# Fitting a minibinder to a helix and loop of YajD

The site on YajD, a putative HNH nuclease from Bacillota, poses a problem of mixed chemistry. Nonpolar side chains such as L63, P66, L72 and I77 lie among polar N64, exposed backbone groups and positively charged R62, R78 and K79. A binder has to cover this surface while accommodating groups that would otherwise interact with water.

Target sequence: MAVKKQCNHAGCKTLIDYRQKYCGKHKAEQTTVKREERKQSEGKYFQFYQSRTWRKASYLYRLNHPVCEDCLEEGLIRKADVVDHEIEIKDDWTKRLDESNFRSLCHAHHNSKTANERQRRKKSTPLS

Starting binder: MLSKEIIKILFEALAENPDEFENILAKEVDDEEEREFIKSVLENNVKKFKELKESGELTEEQLQKLVEIFASKFEEYLKNR

A model of the two together, with the target as the first chain:
Amino acid sequence: MAVKKQCNHAGCKTLIDYRQKYCGKHKAEQTTVKREERKQSEGKYFQFYQSRTWRKASYLYRLNHPVCEDCLEEGLIRKADVVDHEIEIKDDWTKRLDESNFRSLCHAHHNSKTANERQRRKKSTPLS
Amino acid sequence: MLSKEIIKILFEALAENPDEFENILAKEVDDEEEREFIKSVLENNVKKFKELKESGELTEEQLQKLVEIFASKFEEYLKNR
């Protein structure tokens, strides 16, 4: 004896197994909505780095801070190649244009920071 | 356009003799906006380099590299104003 209920989608009259939330059609819609929401969120960060606002702010910052700040702390002199965020914008969106959150780096230090952040995030994802 | 020699003199004066810095900058650069930019760039770097100089970690070769970086940025600023 199979126990049935209506799909949870408003106005849907399809009968489904009582353990399910949605019929096949509306289950696919829910999966698509969640996928689109993730894409939009990730696209926000990509669009920010492509934005004229970011390009202008980072350019002006690098003009004023033309020496790699990490090299300088090590007693070395090297041209800065990029501007990076101390706190990543994924972690605090409100600091994306805050100059106190900017750091001019050479490619070497930027690449090391990027690699360290990827390793840190791997250690802290779902197994904790 | 500032020479590398003048940039070096300005940077060293900023650390040790602010009145001399201001006099040299005013003599070499007429435009107020340009003077403010040059001062900002040098100020952002002078404290750390003074520390390196006093500890003996700043070589003449490193100072020359720094001056070249500043000269390049000042040229870039003027080109893109």

The binder has 81 residues and faces the site mainly with helices 3 and 4. Each step mutates the working design, the best so far, and is judged against it. All structures and outcomes here are computed, not measured.

## Along the target's N64 and the loops beyond it

We begin with V to L at position 41, in binder helix 3, where valine rests against the target's N64 and P66. Computed binding goes up, and the mutation enters the working design. Leucine touches the same residues, while a hydrogen bond to the target's N64 backbone passes from binder N44 to N45. The longer side chain may seat the helix better.

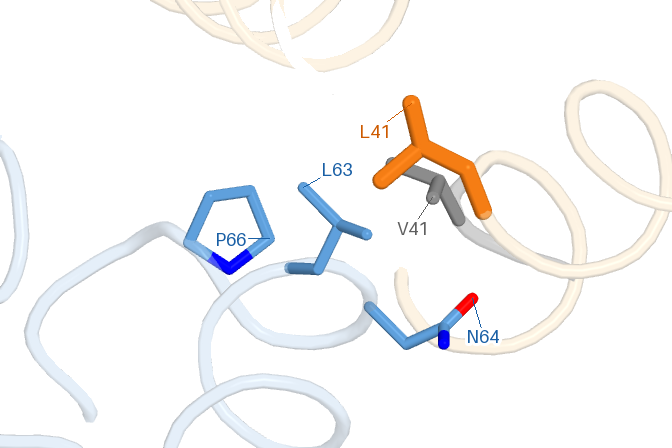
V to L at position 41 near target L63, N64 and P66, with the old side chain gray, the new one orange and the target's residues blue. Each close-up shows one of several predicted models, with close polar atoms joined by dashes; a bond that most other predictions lack is treated as absent in the text.

Next comes Q to F at position 62, in helix 4. The glutamine hydrogen-bonds to the target's G75 backbone and lies against its I77. The predicted effect is strongly negative. The variant cannot be placed reliably on the target, so any reason is tentative, but a rigid ring may be too bulky beside this loop.

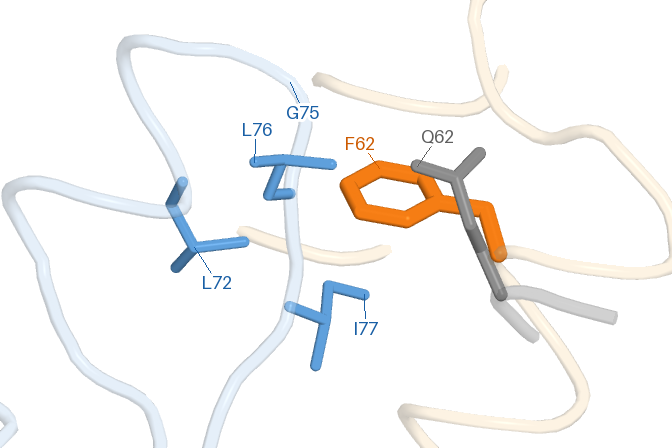
Q to F at position 62, with target L72, G75, L76 and I77.

Further along helix 4, I to E at position 69 replaces a side chain that contacts target P66, V67 and K79. Computed binding goes down sharply, again with no dependable model of the complex. Burying a carboxylate against proline and valine probably costs more than the nearby lysine can repay.

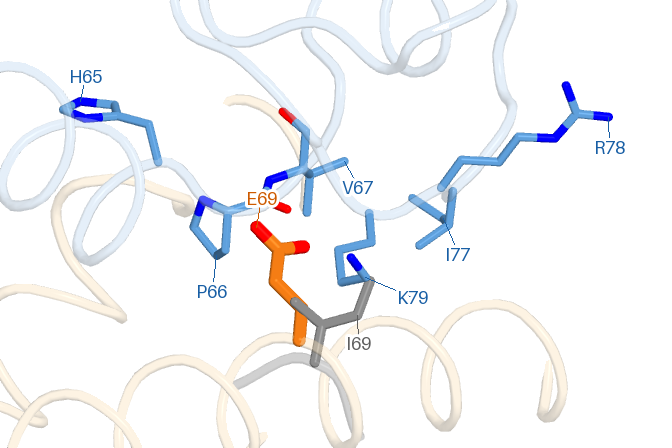
I to E at position 69, laid onto the earlier design's pose, with target P66, V67, I77 and K79.

## The patch around the target's L63 and P66

The following step is K to M at position 73, in helix 4. Lysine lies on target L63 and P66, with its charge close to the like charge of target R62. Computed binding goes up by a wide margin, and this becomes the working design. Methionine retains those nonpolar contacts and also packs against R62 and K79. It likely relieves repulsion while supplying a flexible, greasy surface.

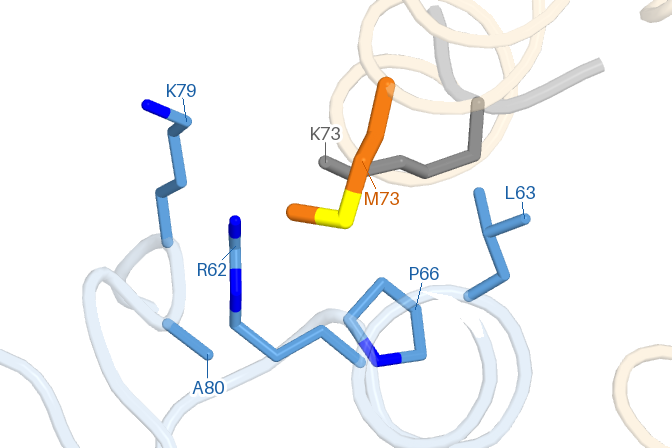
K to M at position 73, with target R62, L63, P66, K79 and A80.

F to Y at position 70 adds a hydroxyl to a helix 4 ring that sits on target P66. The predicted effect is large and negative. The ring still meets P66, though binder L52 loses touch with target L72. The contacts explain little, but the hydroxyl may lack room or a hydrogen-bonding partner.

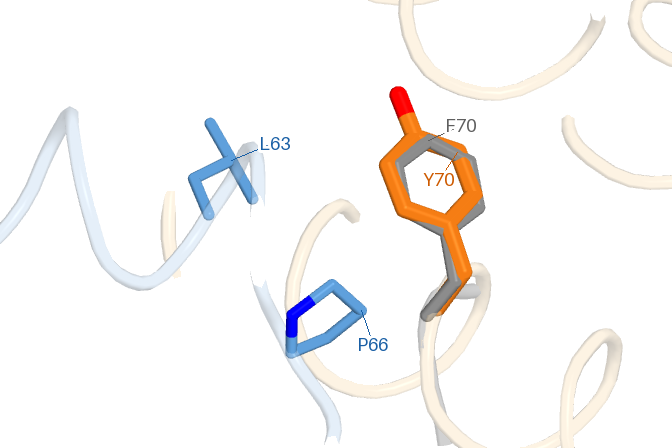
F to Y at position 70, with target L63 and P66.

## Helix 3 and the start of helix 4

In helix 3, K to S at position 48 shortens a residue that now hydrogen-bonds to target H65 and the N64 backbone. Computed binding goes down. Serine only grazes target L72, and neighboring contacts rearrange. A long, positively charged side chain may suit this edge better.

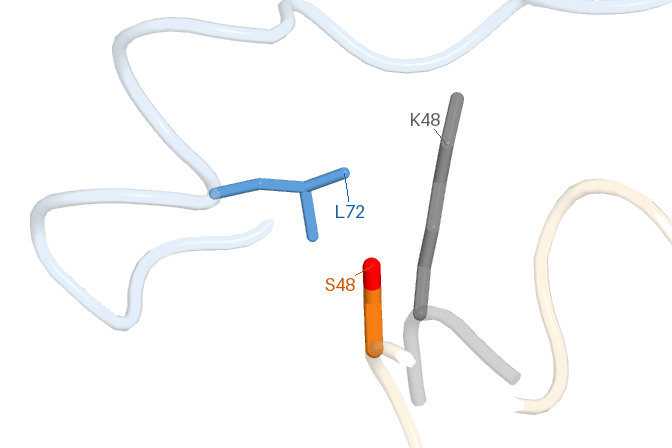
K to S at position 48, with the old binder laid onto the new pose and target L72 shown.

K to L at position 48 swaps the same hydrogen-bonding lysine for a nonpolar residue. Here too the predicted effect is negative. Leucine does pack against target L72, but this apparently cannot make up for the lost reach or charge.

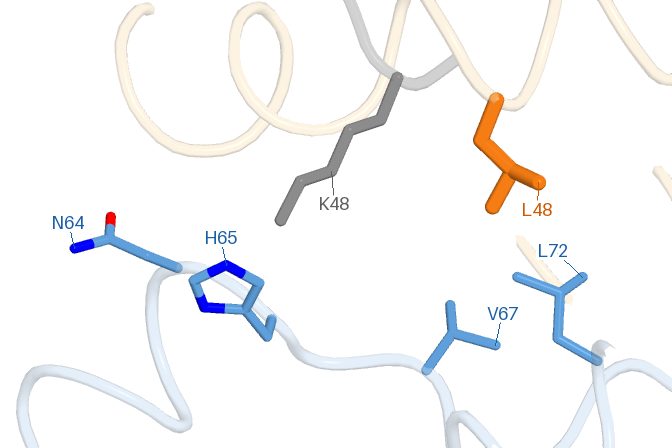
K to L at position 48, with target N64, H65, V67 and L72.

In helix 4, L to T at position 66 puts a smaller, more polar residue where leucine touches target V67. Computed binding holds steady, so leucine stays. Threonine keeps the contact, suggesting that a full leucine is unnecessary here.

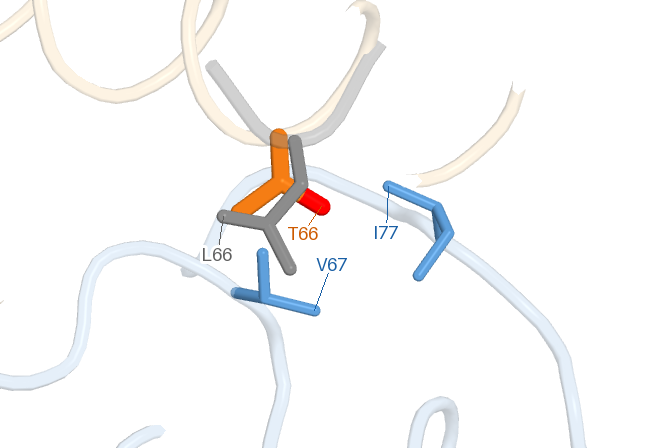
L to T at position 66, with target V67 and I77.

N to A at position 44 removes a helix 3 amide that hydrogen-bonds to both the side chain and the backbone of target N64. Computed binding goes down. Alanine scarcely reaches N64, and binder F37 and F74 lose their contacts with target L60 and L63, respectively. The amide probably helps hold the binder in register.

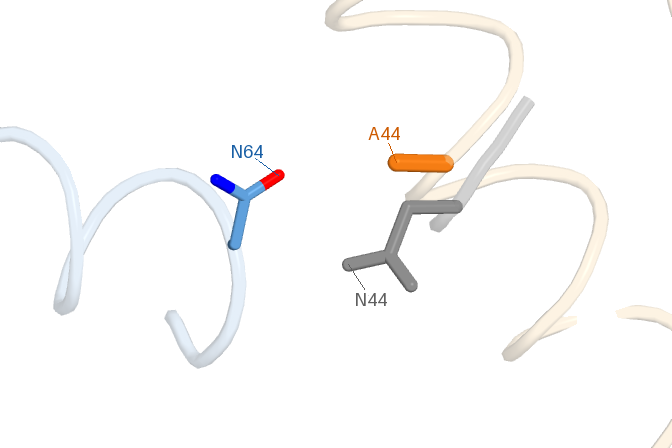
N to A at position 44, with target N64.

With Q to L at position 62, we revisit the glutamine that meets the target's G75 backbone and I77. The predicted effect is neutral, and glutamine is retained. Leucine gives up the hydrogen bond but still covers I77. That bond therefore seems dispensable, which points to size or shape as phenylalanine's problem.

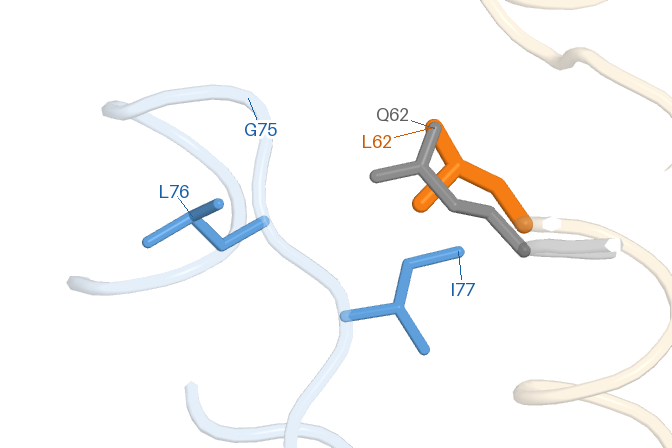
Q to L at position 62, with target G75, L76 and I77.

K to R at position 48 offers a different basic group in place of the lysine bonded to target N64 and H65. Computed binding is about the same, and lysine remains. Arginine makes neither hydrogen bond and only brushes target L72. Read alongside serine and leucine, this suggests that length and positive charge matter more than those particular bonds.

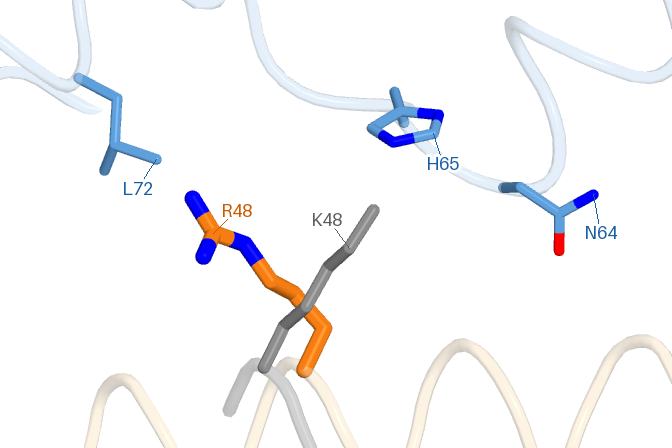
K to R at position 48, with target N64, H65 and L72.

Now consider N to Y at position 45, in helix 3, where asparagine hydrogen-bonds to the target's L63 backbone. The predicted effect is negligible, and the mutation is set aside. Tyrosine preserves that bond and reaches target P66, but binder K48, L66 and M73 each give up a contact. Gains and losses may cancel.

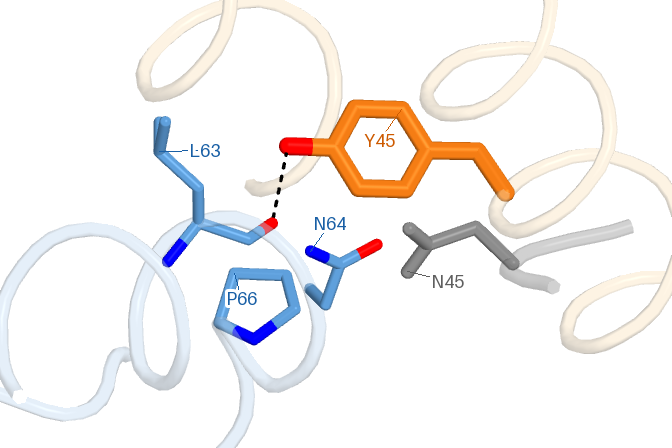
N to Y at position 45, with target L63, N64 and P66.

L to Q at position 52 changes the helix 3 residue that rests on target L72. Computed binding goes down steeply. Glutamine hardly touches L72, binder L58 leaves target I77, and binder N44 and K65 lose hydrogen bonds. The leucine pair probably anchors this end of the interface in a way a polar amide cannot.

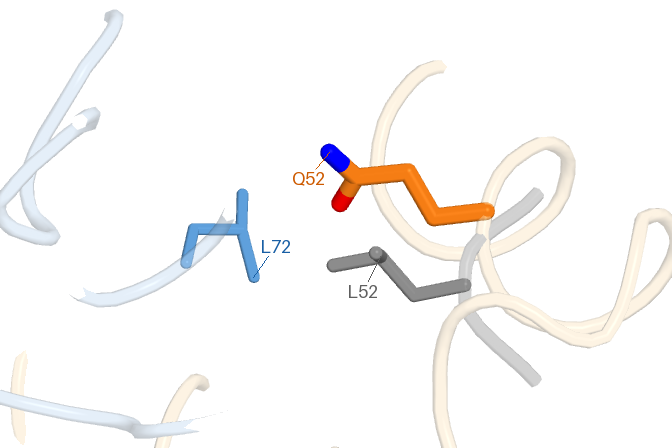
L to Q at position 52, with target L72.

## The binder's connecting loop and its flanking helices

L to F at position 58 enlarges a residue in the loop between helices 3 and 4, where leucine contacts target I77. The predicted effect is positive, and phenylalanine joins the working design. Its ring spans target L72, G75 and I77. This broader nonpolar cover likely outweighs the hydrogen bonds that binder K48 and Y77 lose.

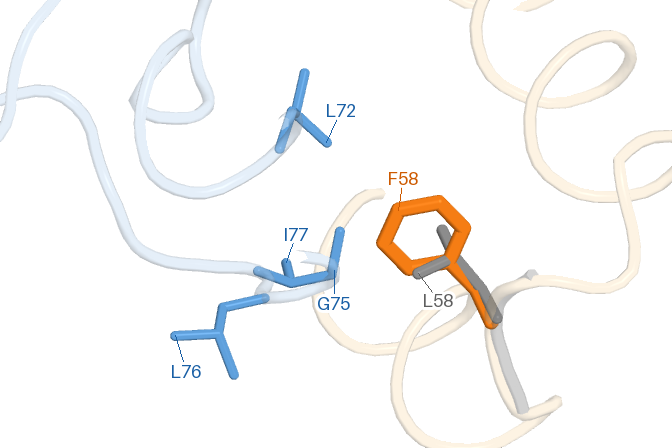
L to F at position 58, with target L72, G75, L76 and I77.

Back in helix 3, L to Y at position 41 replaces a leucine that now lies against target L63 and N64. Computed binding shows no real change, so leucine is kept. Tyrosine meets the same partners, while binder F37 and M73 lose some packing. Bulk beyond leucine seems to be tolerated without adding anything.

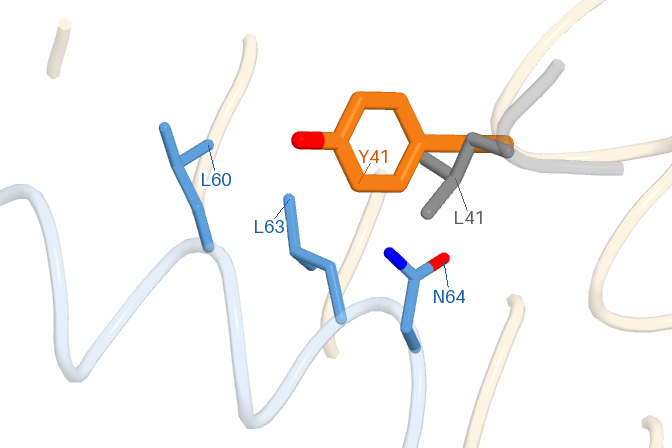
L to Y at position 41, with target L60, L63 and N64.

M to Q at position 73 alters the residue that by now packs against target Y59, R62, L63, P66 and K79. Computed binding goes down. Glutamine hydrogen-bonds to the R62 backbone, but its packing shrinks to L63 and P66. Since glutamine is also uncharged, methionine's advantage probably involves nonpolar coverage as well as relief from repulsion.

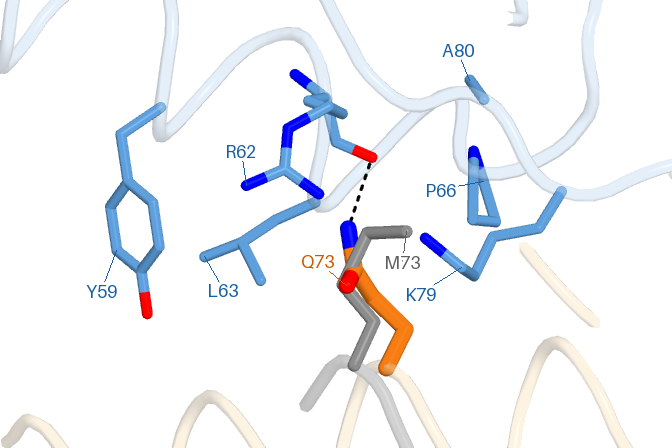
M to Q at position 73, with target Y59, R62, L63, P66, K79 and A80.

L to K at position 66 introduces a charge where leucine touches target V67. The predicted effect is neutral, and the working design is unchanged. Lysine still contacts V67, and binder K48 regains its hydrogen bond to target H65. As threonine is also accepted, this position may be partly open to water.

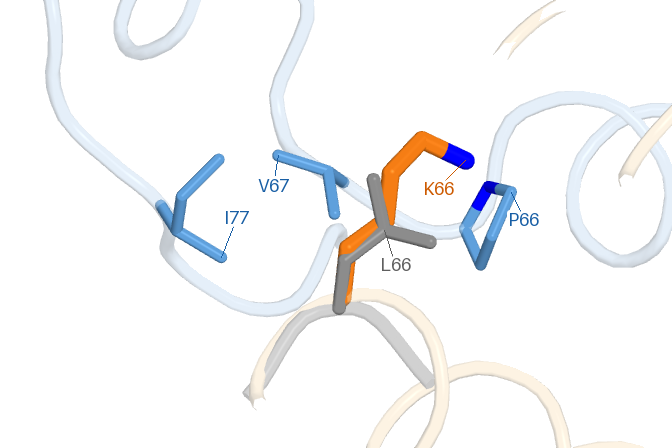
L to K at position 66, with target P66, V67 and I77.

## The whole interface

The best design carries V to L at position 41, K to M at position 73 and L to F at position 58. Its computed binding is far above that of the starting binder, and its interface is modelled with confidence.

Final binder: MLSKEIIKILFEALAENPDEFENILAKEVDDEEEREFIKSLLENNVKKFKELKESGEFTEEQLQKLVEIFASMFEEYLKNR

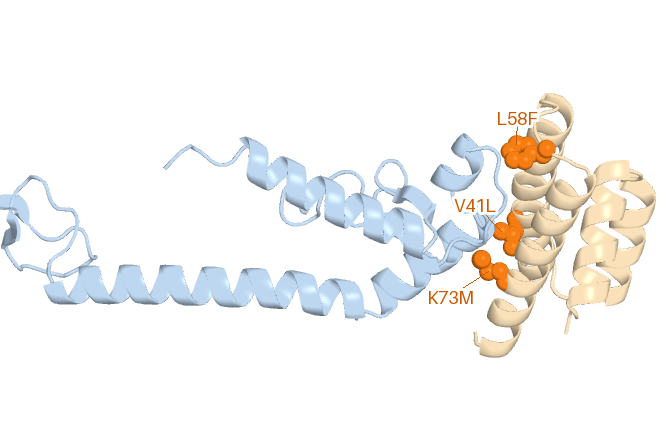
The final complex, with the target pale blue, the binder pale orange and the side chains that differ from the start as orange spheres.

The predictions favor nonpolar cover over two linked areas of the target. Around its L63 and P66, they favor binder M73, I69 and F70, with leucine or tyrosine at position 41. Around its L72 and I77, they favor binder L52 and the broad ring of F58. Polar support comes from the amide of binder N44, paired with target N64, and from a long basic residue at position 48. Binder positions 45 and 66 appear more forgiving, and position 62 accepts glutamine or leucine.

The predictions disfavor lysine or glutamine at binder position 73, a carboxylate at 69, a ring hydroxyl at 70, a polar amide at 52 and phenylalanine at 62. They also argue against trimming position 44 to alanine or replacing the basic residue at 48 with serine or leucine.